# Substitutions in a minibinder against rubrerythrin

The target was rubrerythrin from Gammaproteobacteria.

Target sequence: MSSDQSRIIESLVEFLAHALELEEASVEHYEELADSMEIHNNPQVAELFRRMAGFSQEHANQVRVRAEGLELPEISPWEFKWTCPGSPESSCMEEAHYLMNTAQALQIALFNEIRGRDFYLQVAETSPDVNVRWQAQEMVEEEALHVKMLEEWLQEVEVEVETPLEDLDPPNSPE

Starting minibinder, 63 residues: MSKKFESLIKALLKRIENFLEKIIELEEKGNDEKNEKLIEFYWKQVMLYLEMVIIILKKLKKQ

Modelled complex:
Amino acid sequence: MSSDQSRIIESLVEFLAHALELEEASVEHYEELADSMEIHNNPQVAELFRRMAGFSQEHANQVRVRAEGLELPEISPWEFKWTCPGSPESSCMEEAHYLMNTAQALQIALFNEIRGRDFYLQVAETSPDVNVRWQAQEMVEEEALHVKMLEEWLQEVEVEVETPLEDLDPPNSPE
Amino acid sequence: MSKKFESLIKALLKRIENFLEKIIELEEKGNDEKNEKLIEFYWKQVMLYLEMVIIILKKLKKQ
Repeated sequence: MSSDQSRIIESLVEFLAHALELEEASVEHYEELADSMEIHNNPQVAELFRRMAGFSQEHANQVRVRAEGLELPEISPWEFKWTCPGSPESSCMEEAHYLMNTAQALQIALFNEIRGRDFYLQVAETSPDVNVRWQAQEMVEEEALHVKMLEEWLQEVEVEVETPLEDLDPPNSPE
Repeated sequence: MSKKFESLIKALLKRIENFLEKIIELEEKGNDEKNEKLIEFYWKQVMLYLEMVIIILKKLKKQ
């Protein structure tokens, strides 16, 4: 009945499958960024990223509870793999994280939190299922706080470091 | 800059308050298994948001 297209998610099972993949990707990538920040002696930002991973882990756990007894469709894990600003190529995460500075790590996290928020927002606006819309809206509110947190942290780091990285504008946020 | 973090702390605290209100409402409706699981989820959310507030406070204290 429902389309498999990611822009219109009409069923609970389809929503849960996409949400699980999105949240699991976030856990993995936040832990990778946290490891990188520890290697670069930035324990405050590492702790921030580990807490962000904690939010995603708990939501993945809740999706699994809601999915008990349901058979979720397979979703490509590459659909939610994190990417770098200005490049849709997901390989940038694998190649850059050992050389990544604090501002770059925050920019990657911010970019991908916006992607996650936009996914949940689209579901909240378009799903015909009121329960799915309510669940998605709760995630929009949480992701918006994560976006604000990362924006404020990034702004402070950029003020502290006057480097050539200011020549690279971050991607525009949705209006 | 510290004013923006203060505003963020206030937003996080308001979210904690909202989750606590949901817990109270569920407890007033009486206990069943569905409500118990939802109450547990809301408590985990409260704890996660509190940890985020603590991270911000540690940052502000070092400044």

All structures and binding outcomes here were computed, and none was measured.

## Tyr49Phe and Ile56Leu

In the binder's second helix, Tyr49 lay against target Phe55 and Leu145, and Ile56 against target Met149. With both substituted, the complex was predicted to form far less readily, so the starting design remained the template.

Phe49 kept target Phe55 but traded Leu145 for Glu142, while Leu56 moved to target Trp153. Binder Met52 also lost the target's Met52. The missing hydroxyl or the altered branching may have disturbed the fit.

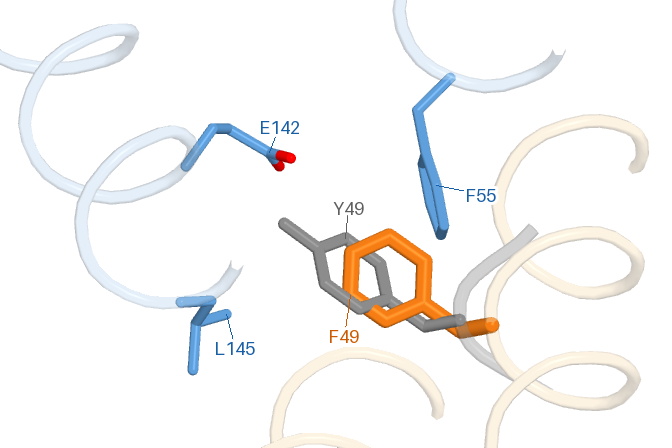
Tyr49Phe, with the old side chain in gray, the new one in orange, and target Phe55, Glu142 and Leu145 in blue. Here and below, any dashes link polar atoms that lie close in one sampled model; the text counts only contacts that most of the models share.

## Ile55Lys

Binder Ile55, in the second helix, rested on target Glu47, Arg51 and Trp153. Lysine was evaluated there, and the prediction was strongly unfavorable. The mutant could not be placed reliably on the target. A positive charge beside target Arg51 was probably a poor replacement for compact hydrophobic packing.

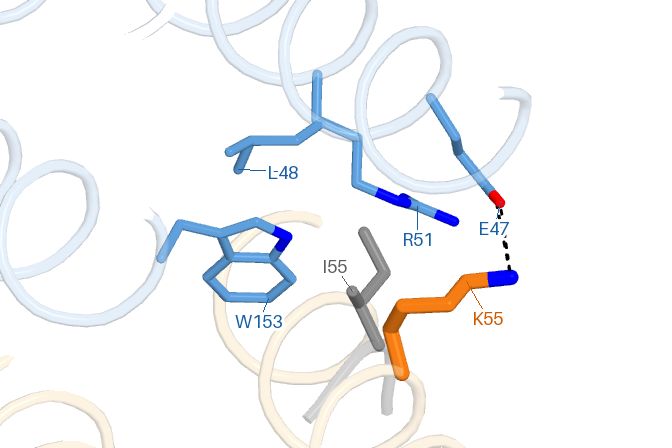
Ile55Lys with target Glu47, Leu48, Arg51 and Trp153.

## Met1Ser

The binder's N-terminal Met1 only grazed target Glu156. The computed effect of serine was favorable for binding, and this mutant became the template. Ser1 made the same marginal contact, and binder Tyr49 lost target Leu145, so the contacts did not explain the gain.

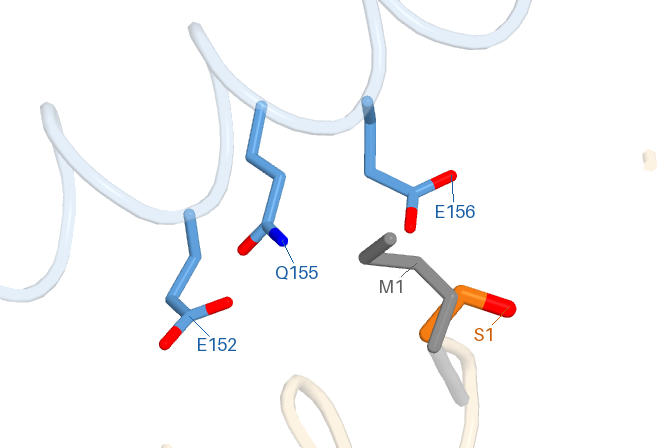
Met1Ser with target Glu152, Gln155 and Glu156.

## Gln45Arg and Lys62Val

In the second helix, binder Gln45 lightly touched target Phe55, Glu58, His59 and Glu142, and binder Lys62 brushed target Gln44. The double mutant was predicted to engage the target far less strongly than the template did. No dependable bound arrangement emerged. Arginine may have crowded the interface, or valine weakened the end of the helix.

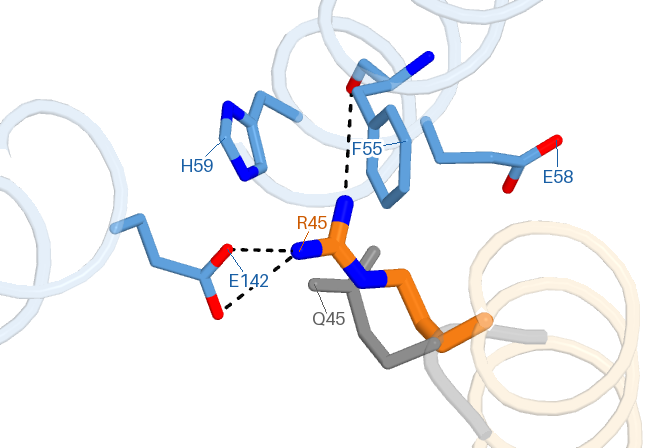
Gln45Arg with target Phe55, Glu58, His59 and Glu142.

## Tyr49Thr and Ile55Ala

In this template, binder Tyr49 met target Phe55 and hydrogen-bonded to Glu142, while binder Ile55 covered target Glu47, Arg51 and Trp153. Predicted binding with the two smaller residues worsened sharply.

Thr49 scarcely reached target Phe55, and Ala55 retained only target Arg51. Binder Leu12, Arg15 and Tyr42 gained contacts, but others disappeared, including the salt bridge from binder Lys44 to target Glu58. The loss of bulk probably left the center of the interface underfilled.

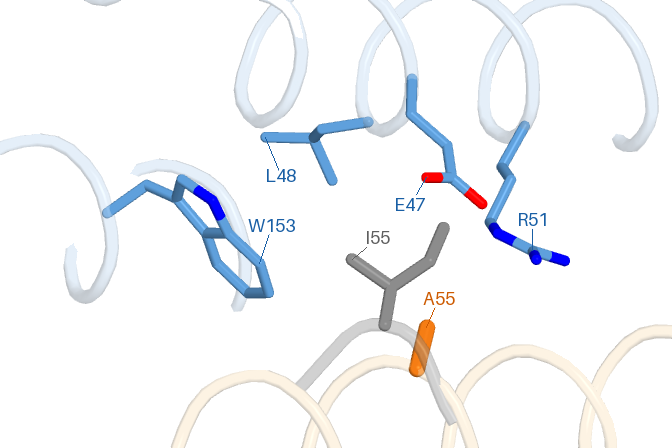
Ile55Ala with target Glu47, Leu48, Arg51 and Trp153.

## Leu8Asp and Lys37Arg

Leu8, in the binder's first helix, sat against target Lys148, Met149 and Glu152; Lys37, in the second, formed a salt bridge with target Glu68. Modelling indicated severely impaired binding and left the mutant's placement uncertain. Since arginine preserved the charge, the likelier cause was aspartate replacing a hydrophobic contact near target Glu152, though neither substitution was tested alone.

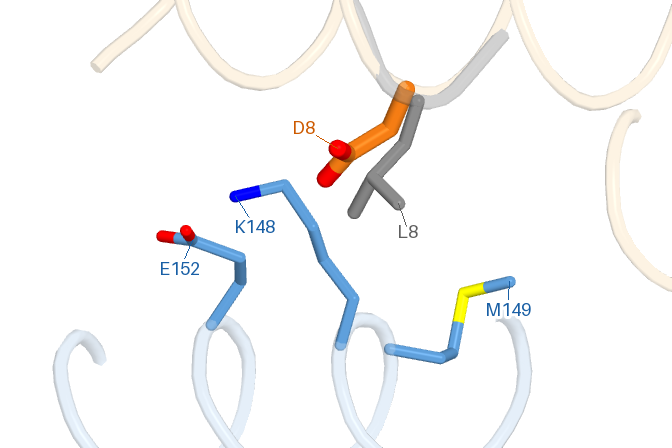
Leu8Asp, laid onto the earlier design's pose, with target Lys148, Met149 and Glu152.

## Leu38Asp

Binder Leu38, in the second helix, made only glancing contact with target Gln62. Upon substitution with aspartate, the complex was predicted to form about as readily, and the template was kept. Asp38 had no lasting partner, and binder Gln63 lost its hydrogen bond to target Glu156. Position 38 seemed peripheral enough to accept a charge.

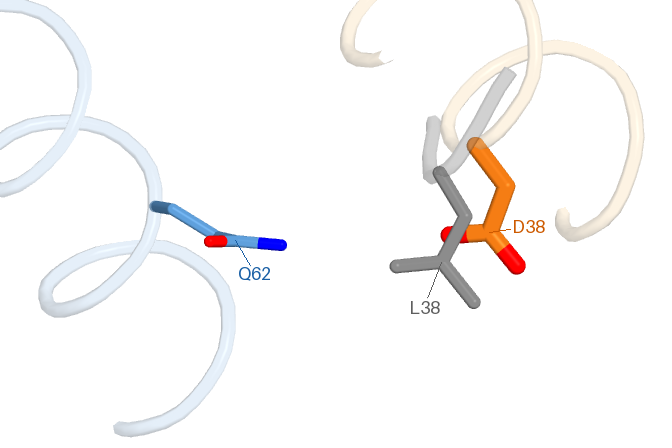
Leu38Asp with target Gln62.

## Gln45Lys

Binder Gln45, loosely surrounded by target Phe55, Glu58, His59 and Glu142, was changed to lysine alone. The computed verdict on binding was strongly unfavorable.

Lys45 nevertheless lay against target Phe55, hydrogen-bonded to His59 and formed a salt bridge with Glu142. Meanwhile binder Lys44 lost its salt bridge to target Glu58, and binder Met52 lost target Met52. Fitting a longer, charged side chain here may have cost more than its new contacts returned, which would also fit the Gln45Arg double mutant.

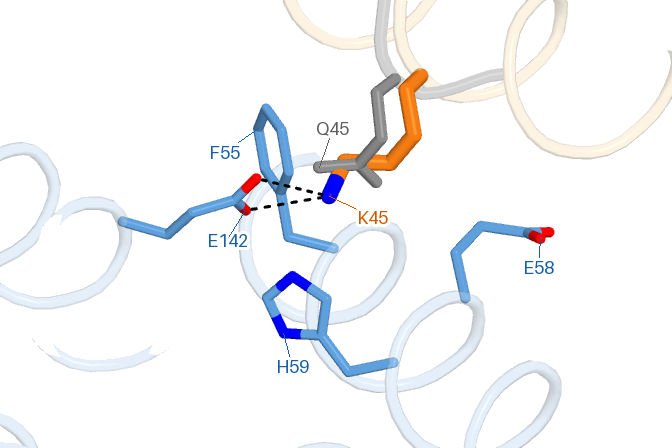
Gln45Lys with target Phe55, Glu58, His59 and Glu142.

## Lys44His and Glu51Tyr

Along the second helix, binder Lys44 formed a salt bridge with target Glu58, as did binder Glu51 with target Arg51. The predicted effect of replacing both was highly unfavorable for binding.

His44 hydrogen-bonded to target Glu58, and Tyr51 hydrogen-bonded to target Glu47 while still touching Arg51. The salt bridges were gone, and neutral hydrogen bonds apparently did not make up for the charge pairing.

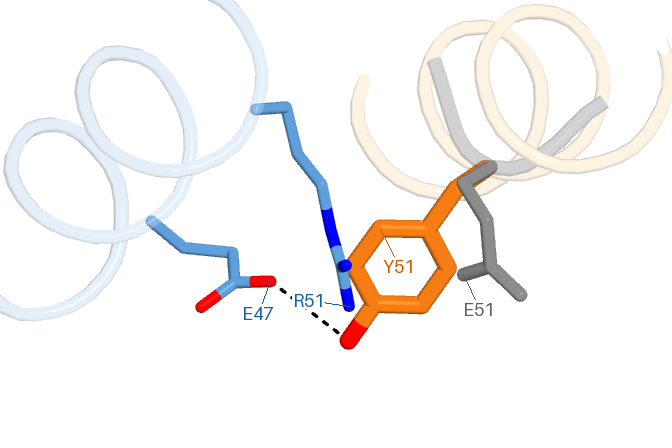
Glu51Tyr with target Glu47 and Arg51.

## Tyr49Phe and Met52Gln

Binder Tyr49 contacted target Phe55 and hydrogen-bonded to Glu142, and binder Met52 nestled among target Leu48, Met52, Phe55 and Met149. The mutant was expected to engage the target much less strongly than the template.

Its bound position could not be established. Phenylalanine lacks tyrosine's hydroxyl, and glutamine would put a polar amide into a hydrophobic patch; either could have been responsible.

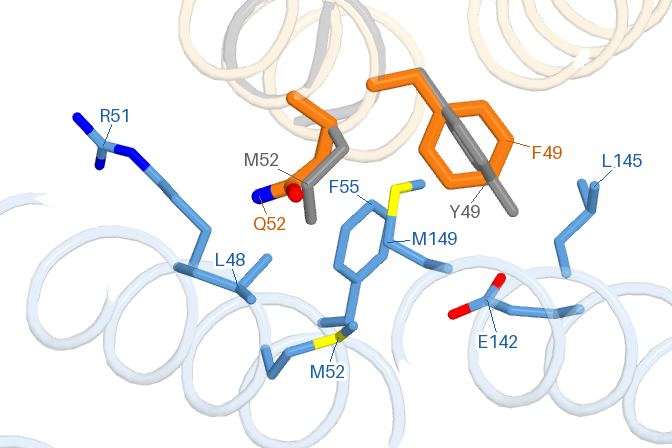
Met52Gln and Tyr49Phe, laid onto the earlier design's pose, with target residues including Leu48, Met52, Phe55, Glu142 and Met149.

## Glu51Gln and Met52Ala

Binder Glu51 paired with target Arg51, next to the hydrophobic patch filled by binder Met52. With glutamine and alanine in their places, modelled binding worsened greatly.

Gln51 reduced the salt bridge to a hydrogen bond, and Ala52 only just reached target Met149. Binder Tyr49 regained target Leu145, but the lost charge, the vacated patch or both presumably mattered more.

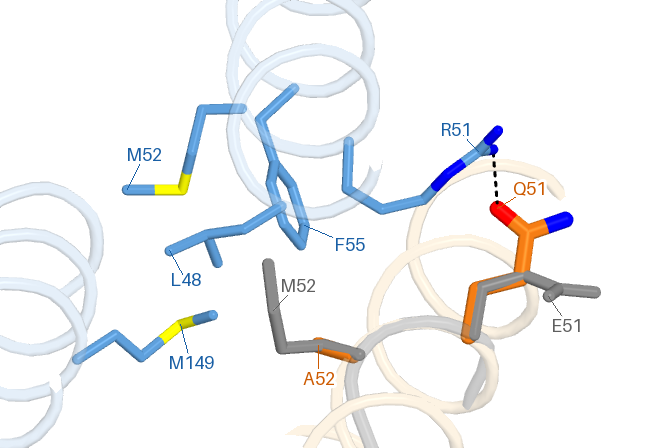
Met52Ala and Glu51Gln with target Leu48, Arg51, Met52, Phe55 and Met149.

## Phe19Tyr and Glu51Asp

Phe19, in the binder's first helix, had no consistent target contact, while binder Glu51 held the salt bridge to target Arg51. The calculation returned improved binding, and both substitutions entered the template.

Tyr19 hydrogen-bonded to target Glu142, and the shorter Asp51 preserved the salt bridge. Binder Tyr49 also picked up target Leu145, and binder Met52 reached target Arg51. Adding a polar contact while keeping the charge pair plausibly helped, although the two contributions were not separated.

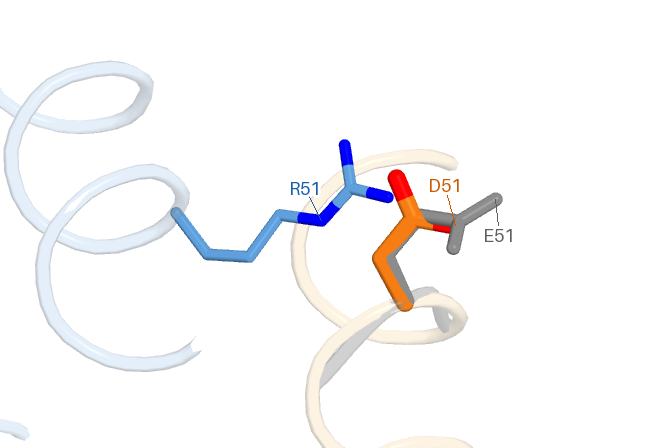
Glu51Asp with target Arg51.

## Leu12Phe and Lys59His

Leu12, in the binder's first helix, skimmed target Met149; Lys59, in the second, leaned on target Gln44, Trp153 and Glu156. After these substitutions the complex was predicted to form more readily, and both were carried forward.

Phe12 covered target Leu145 and Met149, while His59 stayed on target Trp153 and hydrogen-bonded to Glu156. Binder Lys37 gained contact with target Val65. Either ring may have filled its site better than the side chain it replaced.

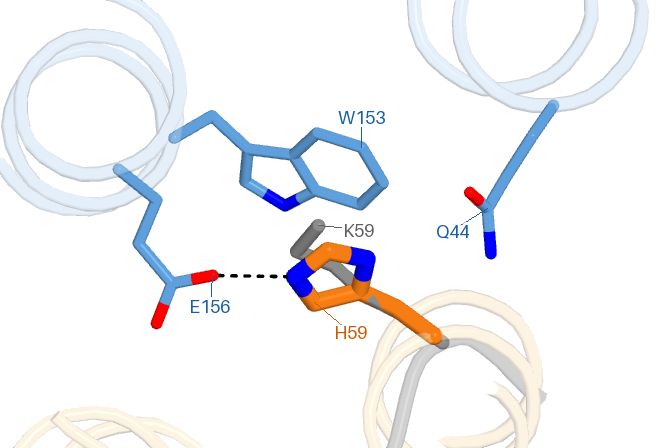
Lys59His with target Gln44, Trp153 and Glu156.

## Leu8Ile and Phe41Tyr

Binder Leu8 touched target Lys148 and Met149, and Phe41, in the binder's second helix, lay across target Glu58, His59 and Gln62. The pair was evaluated as roughly neutral for predicted binding and was not adopted.

Both new residues kept those partners, with Ile8 adding target Glu152. Nearby, binder Ile55 gained packing while binder Met52 and Ile56 lost some. Conserving hydrophobic and aromatic character probably explained the tolerance.

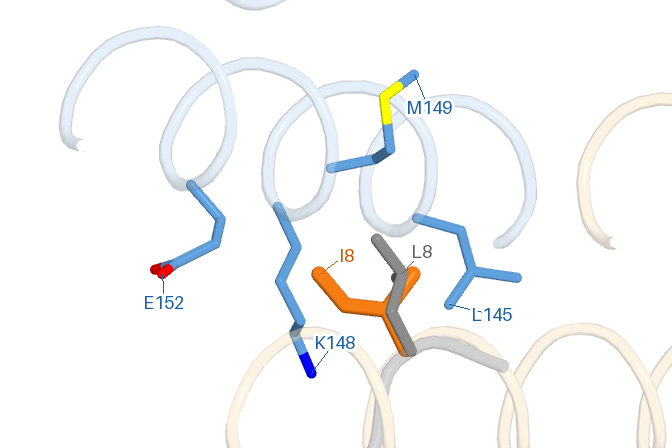
Leu8Ile with target Leu145, Lys148, Met149 and Glu152.

## Lys37Asp and Met52Leu

Binder Lys37 touched target Val65 and paired with Glu68, and binder Met52 occupied the hydrophobic patch around target Phe55. Predicted binding with aspartate and leucine roughly held, leaving the template unchanged.

Asp37 put a like charge near target Glu68, Leu52 retained only target Phe55 and Met149, and binder Ile56 lost target Met149. This suggested that the outlying salt bridge was dispensable and that leucine supplied enough nonpolar bulk, though opposing effects could have cancelled.

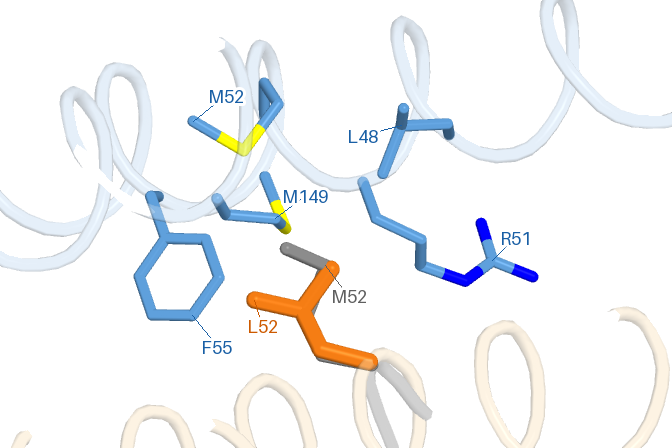
Met52Leu with target Leu48, Arg51, Met52, Phe55 and Met149.

## Arg15Gln and Leu38Asp

Arg15, in the binder's first helix, formed salt bridges with target Glu141 and Glu142 and rested on Leu145; binder Leu38 grazed target Gln62. Modelling showed essentially unaltered binding, and the template stayed.

Gln15 kept target Leu145 and hydrogen-bonded to Glu142, while Asp38 again found no regular partner. A salt bridge gained between binder Lys22 and target Glu138 may have offset the lost charge.

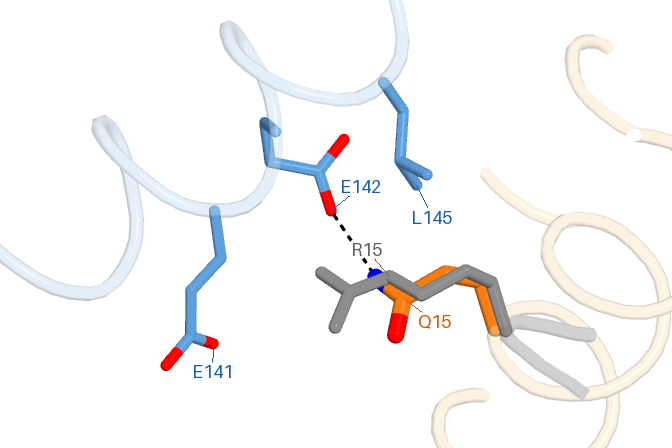
Arg15Gln with target Glu141, Glu142 and Leu145.

## Phe41Tyr and Gln63His

Binder Phe41 lay on target Glu58, His59 and Gln62, and the binder's C-terminal Gln63 hydrogen-bonded to target Glu156. With both changed, the complex was computed to form about as readily, and neither substitution was kept.

Tyr41 had the same partners, whereas His63 gave up the hydrogen bond and merely brushed target Glu160. Binder Met52 and Ile56 lost target Met52 and Met149, respectively. The terminal hydrogen bond appeared to contribute little.

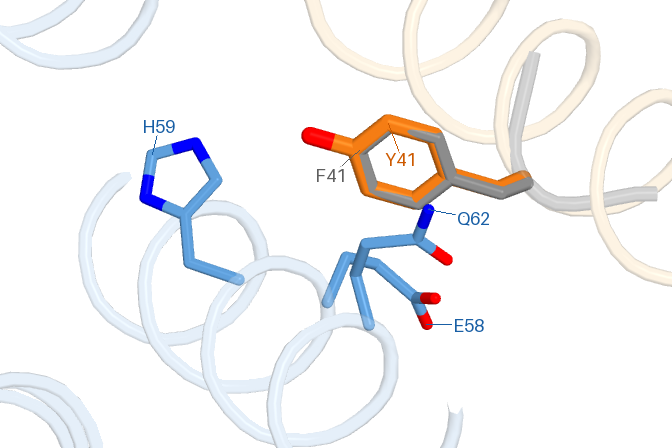
Phe41Tyr with target Glu58, His59 and Gln62.

## Final design and target preferences

The best design carried Met1Ser, Leu12Phe, Phe19Tyr, Glu51Asp and Lys59His. Its predicted binding was far better than that of the starting design, and its interface was modelled with confidence.

Final sequence: SSKKFESLIKAFLKRIENYLEKIIELEEKGNDEKNEKLIEFYWKQVMLYLDMVIIILKHLKKQ

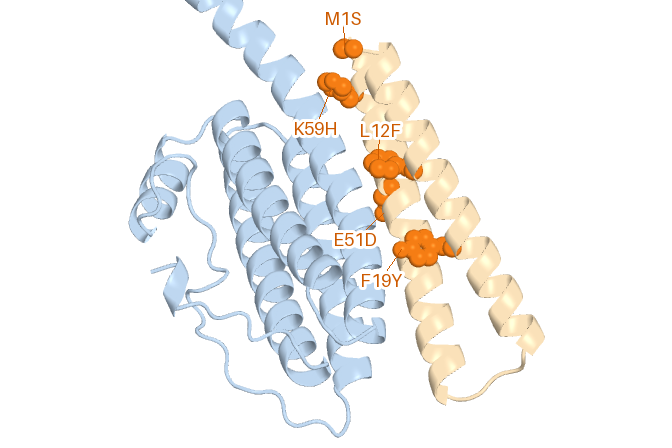
The final complex, with the target in pale blue, the binder in pale orange and the side chains that differ from the start as orange spheres.

The predictions favored substantial hydrophobic side chains over target Leu48, Met52, Phe55, Leu145, Met149 and Trp153. The binder supplied these through Phe5, Leu8, Phe12, Leu48, Tyr49, Met52, Ile55 and Ile56. Isoleucine at position 8 and leucine at 52 were tolerated in double mutants.

Around that core, they favored binder tyrosines at 19 and 49 hydrogen-bonding to target Glu142, an acid at 51 facing target Arg51, lysine at 44 facing target Glu58, and histidine at 59 against target Trp153 and Glu156. These preferences all came from paired substitutions; only Ser1 improved predicted binding in isolation, for unclear reasons. Binder positions 15, 37, 38, 41 and 63 accepted the replacements seen in the neutral mutants.

The predictions argued against lysine at binder positions 45 and 55. With less certain attribution, they also disfavored arginine at 45, aspartate at 8, small or polar residues at 52, and removal of Tyr49 or the acid at 51. New polar contacts did not rescue mutants that lost both core packing and a neighboring salt bridge.